A minibinder for a bacterial acyltransferase, one mutant at a time

The target is a protein from the Terrabacteria group of bacteria, annotated as a phospholipid:diacylglycerol acyltransferase; the chain used here may be one domain of it. The binder is a 70-residue minibinder built from two helices joined by a loop.

Target sequence: MIRRAQYEDINIIMEIISETVDDLENEGNKQWSESYPAKKHFIQDIMNDSLYVYLLEDNIAGVISLNSDENIEYKDAKWRLDQKALVIHRFAVRKAFRRRKVGTNLVQFAETKANKECLNYVKVDTNSKNSRMNALFKHLNYQFCGEIYMGGLKDPFNCYDKILK

Starting binder sequence: MTVAEKERALKADMDALTAKFEYLLNTQGERSNAEFRRILAELKAENAVLMKRKRRIRRERREEARRLGQ

This is the structural model for those sequences.
């Protein structure tokens, strides 16, 4: 079950983020930190009705933010279309719920939401060292659109897009 | 103002609004349900104004990018 996040979900969402930060750092990936994504970013997402949670076994198993905001570095990627897209942000799956299609279902939800908003285009980026997310988007038939550099990190972020029917 | 200056100003206003919302949540027990809902509605109205500004700035950013690519 996927629903809009509520303000009461924030503490659990921040637990998922903290767990994810630790996991990424153990893999040598410092794309996330205490400064991003912070509690305020999720509060802003909830205020904008752009944050969603996946419920599995009465637990929040994953989180995704969906809007049309593009990082300034997106100008450096080779996107296939020059048009408004739905962009996936702040996407995380709780470690205990990995390999239960939580990530797949959240991305498919994003594609459905894009269609309901009359957008036929989805964009996302993920750090090149985030092997699970890179594999997920390739599995879901996203096309690689080049690399960008963000946050002063040496490892690039892989950009993906998908043109929806 | 440049598009970058407008983006910084918008971010500051969005952060300030977020702080008002955090304060409302942290002090919820000090208010009746009706008062809480009234203040929440005011904050949502402020947010709607900021989202209109955000959409305008985003259009300006795309227009700027098109000019530089032409």

The site lies on helices of the target. Tyr7, Ile10, Ile43 and Met47 offer greasy and aromatic surface, Lys39 and Lys40 add positive charge, and Glu8, Gln44 and Asn48 supply polar edges. In the starting model, helix 1 of the binder covers most of this patch, while helix 2 reaches Met47 and Asn48, and its far end approaches the target's Asp69 and Lys84. Nothing here was measured in a laboratory: the structures and the effects on binding are all computational predictions. Each mutant is introduced with its replacements and what the old residues did, so there is time to guess before the outcome.

The first mutant carried E22M and L25V, both on helix 1. In the parent sequence, Glu22 rested against the target's Ile43 and Leu25 against Tyr7. Predicted affinity was about unchanged, and the parent sequence stayed as it was. Met22 reached Lys40 as well as Ile43, and Val25 still met Tyr7. One greasy side chain had probably done much the same job as another at position 25.

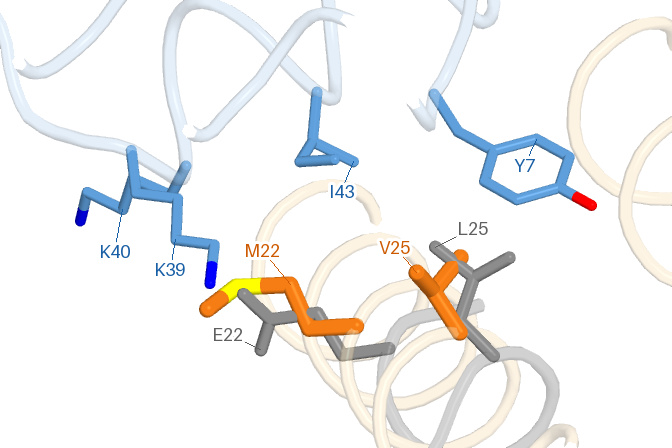
Close-up of E22M and L25V with the old side chains in gray, the new ones in orange and the target's Tyr7, Lys39, Lys40 and Ile43 in blue. Here and below, any dashes link polar atoms that lie close in one sampled model; a bond that most other predictions lack is treated as absent in the text.

The second mutant combined T18L on helix 1 with N47F and R66A on helix 2. Thr18 packed against the target's Lys40, Ile43 and Gln44 and hydrogen-bonded to Gln44. Asn47 lay against Met47, with hydrogen bonds to that residue's backbone and to Asn48, while Arg66 had no steady contact. The modelled interface deteriorated, so the parent sequence was kept. The mutant had no reliable predicted pose, so its contacts can't be read. Leucine and phenylalanine cannot make side-chain hydrogen bonds like those of Thr18 and Asn47, which may have contributed.

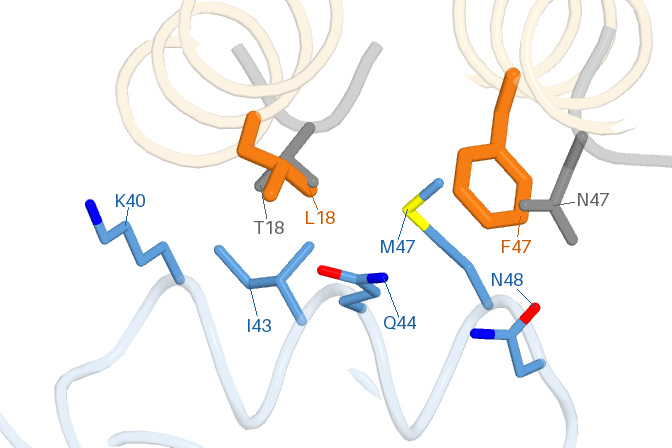
Close-up of T18L and N47F beside the target's Lys40, Ile43, Gln44, Met47 and Asn48.

R58H and R66K came next, both toward the end of helix 2. Arg58 lay along the target's Lys84 despite their matching positive charges, and Arg66 touched nothing steadily. The prediction hardly moved, and the parent sequence was retained. His58 made only marginal contact with the target's Asp69, and Lys66 was as idle as the arginine before it. The old contact with Lys84 may have been worth little, since it set two positive charges close together.

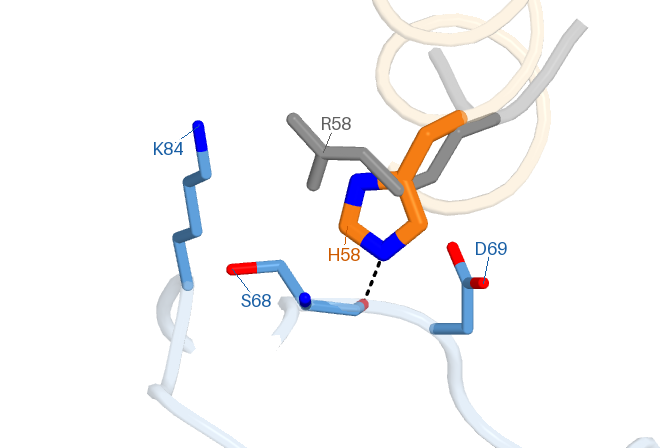
Close-up of R58H beside the target's Ser68, Asp69 and Lys84.

Another mutant paired F21W with R58D. Phe21, on helix 1, packed against the target's Tyr7 and Ile43; Arg58 was again the residue near Lys84. Predicted affinity was roughly level, and neither replacement was carried forward. Trp21 kept both of its neighbors and added Met47, while Asp58 now sat near the target's Asp69. That put two negative charges close together, which may have offset any benefit from the larger ring.

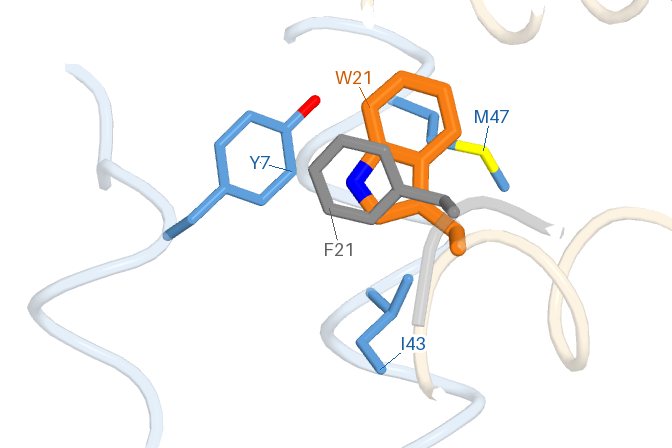
Close-up of F21W beside the target's Tyr7, Ile43 and Met47.

F21E and E22H altered two neighbors on helix 1. Phe21 was the aromatic contact to the target's Tyr7 and Ile43, and Glu22 rested on Ile43. There was a large predicted loss, and the parent sequence stood. The model gave no trustworthy placement for either new side chain. A charged glutamate is a poor substitute for a ring against greasy surface, a likely factor, though the pair was not separated.

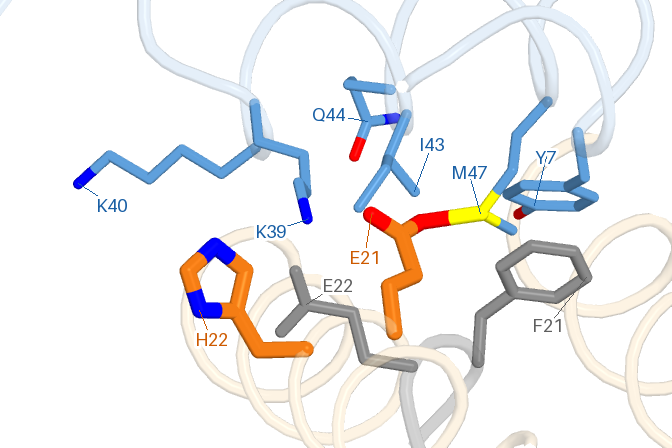
Close-up of F21E and E22H beside the target's Tyr7, Lys39, Lys40, Ile43, Gln44 and Met47.

The following mutant held T18A, R31L in the loop and I57T on helix 2. Thr18 had its packing and its hydrogen bond to the target's Gln44; Arg31 and Ile57 had no steady contacts. The outcome was close to neutral, and the parent sequence did not change. Ala18 still packed against Lys40, Ile43 and Gln44 but lost the side-chain hydrogen bond. The backbone of the binder's Met14 gained one to Gln44, which may have compensated, and Asp15 now packed against Lys40.

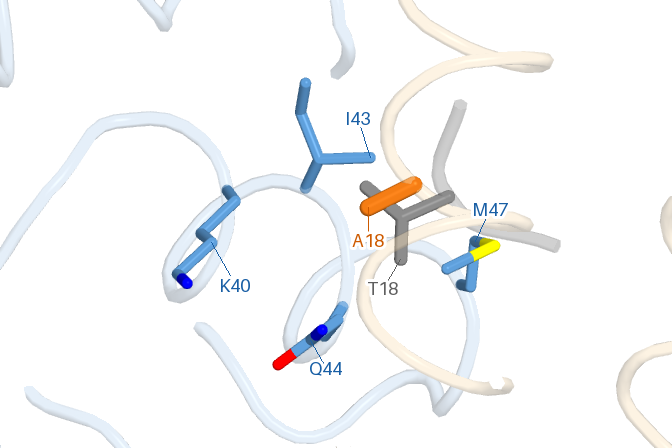
Close-up of T18A beside the target's Lys40, Ile43, Gln44 and Met47.

D15H, T18Q and M51Y were then tried together. Asp15 formed a salt bridge with the target's Lys40, Thr18 made the contacts already described, and Met51 on helix 2 lay against Asn48. Predicted affinity fell, leaving the parent sequence in place. No dependable pose emerged. Histidine lacks the negative charge that Asp15 offered to Lys40, which may be part of the reason.

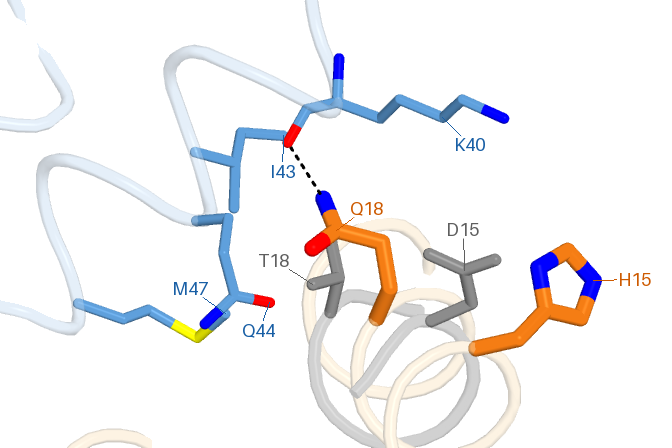
Close-up of D15H and T18Q beside the target's Lys40, Ile43, Gln44 and Met47.

R66A was also tested by itself. Arg66, near the end of helix 2, had no steady contact with the target. The modelled interface scarcely changed, and the parent sequence was kept. Ala66 was equally uninvolved, although the binder's Leu17 no longer packed against the target's Met47. This end of the helix seems to matter little.

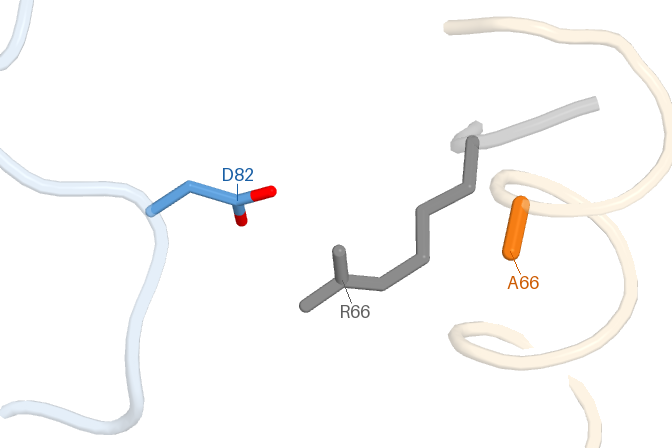
Close-up of R66A beside the target's Asp82.

E22A was another single replacement. Glu22 packed against the target's Ile43 from helix 1. The prediction was essentially flat, so Glu22 stayed. Ala22 only grazed Ile43, suggesting that neither the length nor the charge of the glutamate contributed much here.

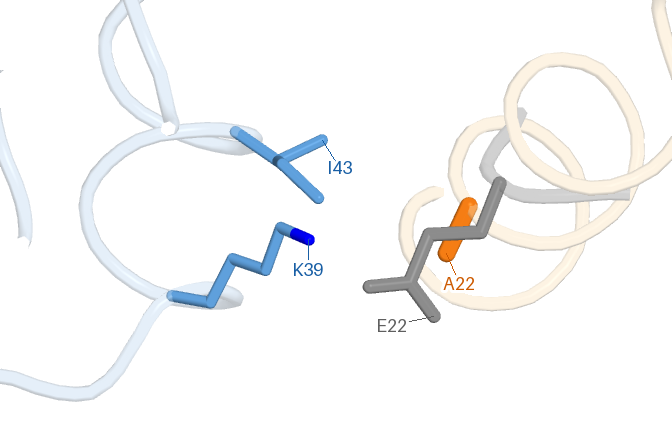
Close-up of E22A beside the target's Lys39 and Ile43.

A19D and N26D placed two acids on helix 1, where neither Ala19 nor Asn26 had a steady contact. This brought a large predicted gain, and both replacements were carried into a new parent sequence. Asp26 formed a salt bridge with the target's Lys39, while Asp19 still had no steady partner. Elsewhere, Asn47 lost its hydrogen bond to Asn48, and Lys54 its salt bridge with Asp69. Opposite charges meeting at Lys39 probably helped, but the share due to each acid is unknown.

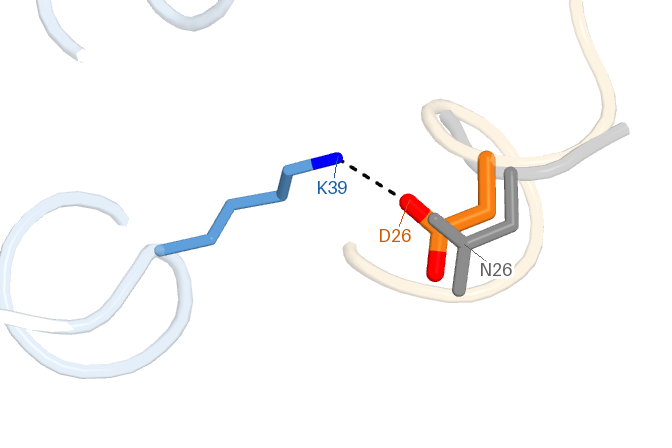
Close-up of N26D beside the target's Lys39, with the old binder laid onto the new pose.

F21L and E22R were made on that new parent. Phe21 now touched the target's Tyr7, Ile43 and Met47, and Glu22 still touched Ile43. The modelled interface deteriorated, and the parent sequence was left alone. Both new side chains kept the same neighbors, and helix 2 even gained polar contacts: Asn47 with Asn48, and Lys54 and Arg58 with Asp69. The binder's Lys44, however, no longer packed against Tyr7. The loss of an aromatic ring at position 21 may have outweighed the gains.

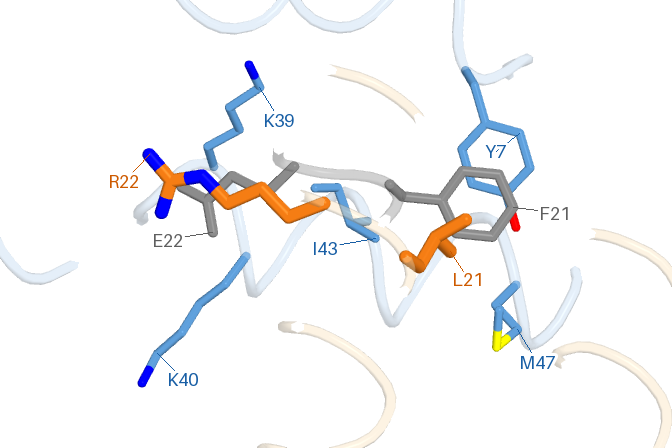
Close-up of F21L and E22R beside the target's Tyr7, Lys39, Lys40, Ile43 and Met47.

N47D was a single replacement on helix 2. Asn47 packed against the target's Met47 and hydrogen-bonded to its backbone. Predicted affinity rose, and Asp47 joined the parent sequence. It made a hydrogen bond to Tyr7 in place of the old contacts. The binder's Gln28 also gained a hydrogen bond to Asn11, while Glu22 lost its packing on Ile43. The new polar link to Tyr7 may explain the gain.

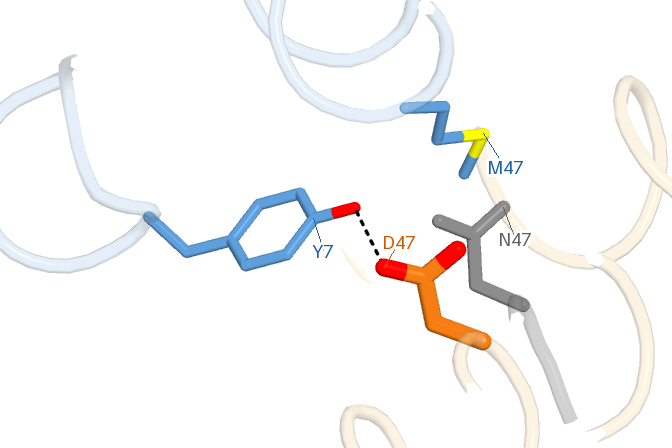
Close-up of N47D beside the target's Tyr7 and Met47.

D15S, T18A and Q28R all fell on helix 1. In this parent, Asp15 hydrogen-bonded to the target's Gln44, Thr18 kept its packing and its own bond to Gln44, and Gln28 bonded to Asn11. The modelled interface improved, and all three replacements were adopted. Ser15 hydrogen-bonded to Lys40, Ala18 packed against Lys40, Gln44 and Met47, and Arg28 had no steady contact. Asp19 now formed a salt bridge with Lys40, Glu22 regained Ile43, and Leu40 met Tyr7. Lost were the salt bridge from Lys44 to Glu8 and the bond from Asp47 to Tyr7. The new charge pairing at Lys40 is a plausible contributor, but the three replacements cannot be ranked.

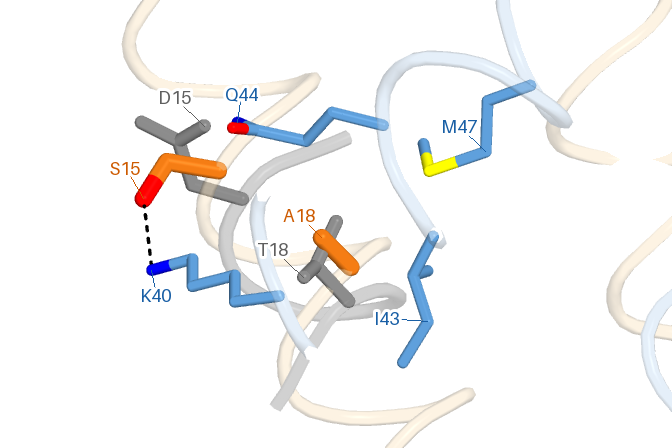
Close-up of D15S and T18A beside the target's Lys40, Ile43, Gln44 and Met47.

S15M and E22V followed. Ser15 hydrogen-bonded to the target's Lys40, and Glu22 packed against Lys39 and Ile43. The prediction dropped sharply, and neither was kept. Met15 came only marginally near Gln44, while Val22 packed against Lys40 and Ile43. Lys44 and Asp47 regained their bonds to Glu8 and Tyr7, but Ala18 lost Lys40 and Gln44, and Phe21 lost Met47. Methionine cannot replace serine's side-chain hydrogen bond, one possible cause.

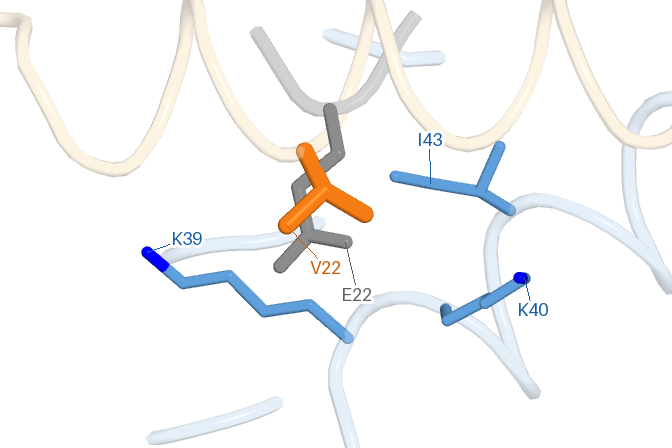
Close-up of E22V beside the target's Lys39, Lys40 and Ile43.

N33P and D47N shared a mutant on helix 2. Asn33 had no steady contact, and Asp47 by now simply packed against the target's Met47. There was a predicted loss, and the parent sequence remained. Pro33 touched nothing steadily, while Asn47 kept its packing and regained the hydrogen bond to Met47's backbone. The contacts do not explain the loss; proline often disturbs helices, so it is a suspect.

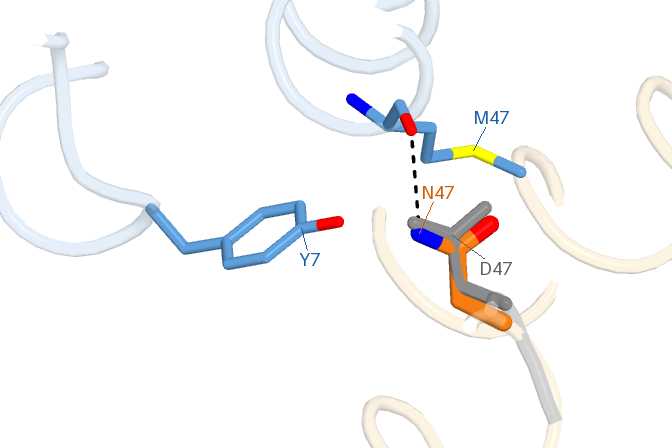
Close-up of D47N beside the target's Tyr7 and Met47.

K44M and D47N changed helix 2 together. Lys44 packed against the target's Tyr7, and Asp47 against Met47. The modelled interface improved, and both replacements were taken up. Met44 still packed against Tyr7, and Asn47 again combined packing on Met47 with a hydrogen bond to its backbone. An uncharged, greasy side chain may suit Tyr7's ring better than lysine, though the two effects were not separated.

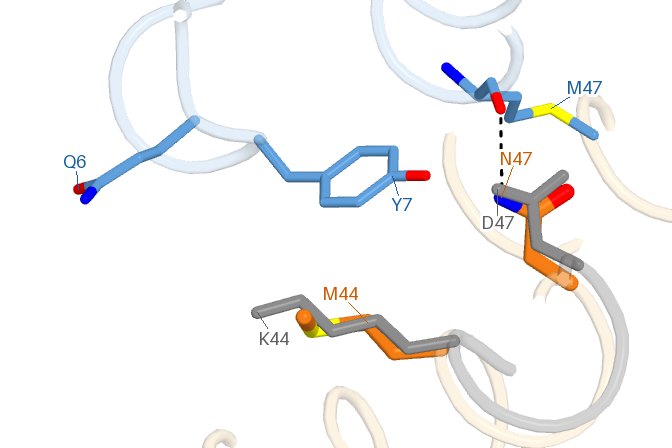
Close-up of K44M and D47N beside the target's Gln6, Tyr7 and Met47.

That was the last mutant, and its sequence is the overall best, with a large predicted gain over the start. It differs by D15S, T18A, A19D, N26D, Q28R and K44M; position 47 is back to asparagine.

Final binder sequence: MTVAEKERALKADMSALADKFEYLLDTRGERSNAEFRRILAELMAENAVLMKRKRRIRRERREEARRLGQ

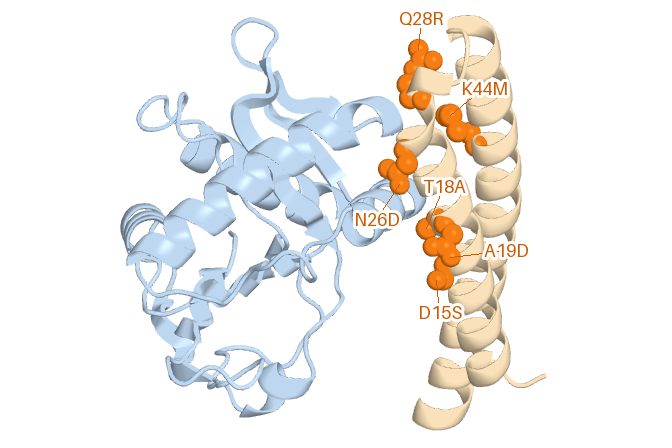
The whole final complex, with the target in pale blue, the binder in pale orange and the side chains that differ from the start shown as orange spheres.

What does this target want from a binder? The predictions favor acids on helix 1 facing the two lysines: in the final model, Asp26 pairs with Lys39 and Asp19 with Lys40. They arrived together, so their separate worth is unknown. Beside them, position 15 seems to suit a small polar residue such as serine, and position 18 a small one such as alanine. Larger side chains at either position appeared only in mutants predicted to be worse.

Position 21 calls for an aromatic side chain against Tyr7, Ile43 and Met47. Tryptophan was tolerated, while leucine and glutamate came with losses, each alongside a change at position 22. Position 25 wants a greasy aliphatic residue. Position 22 is more forgiving, since alanine alone made little difference.

On helix 2, methionine at position 44 is favored against Tyr7, with asparagine at 47 beside Met47. Position 47 depends on its surroundings: aspartate alone helped earlier, yet the return to asparagine came with a gain in one pairing and a loss in another. Phenylalanine there, and proline at 33, are best avoided, though neither was tested alone. Changes at positions 58 and 66 promise little.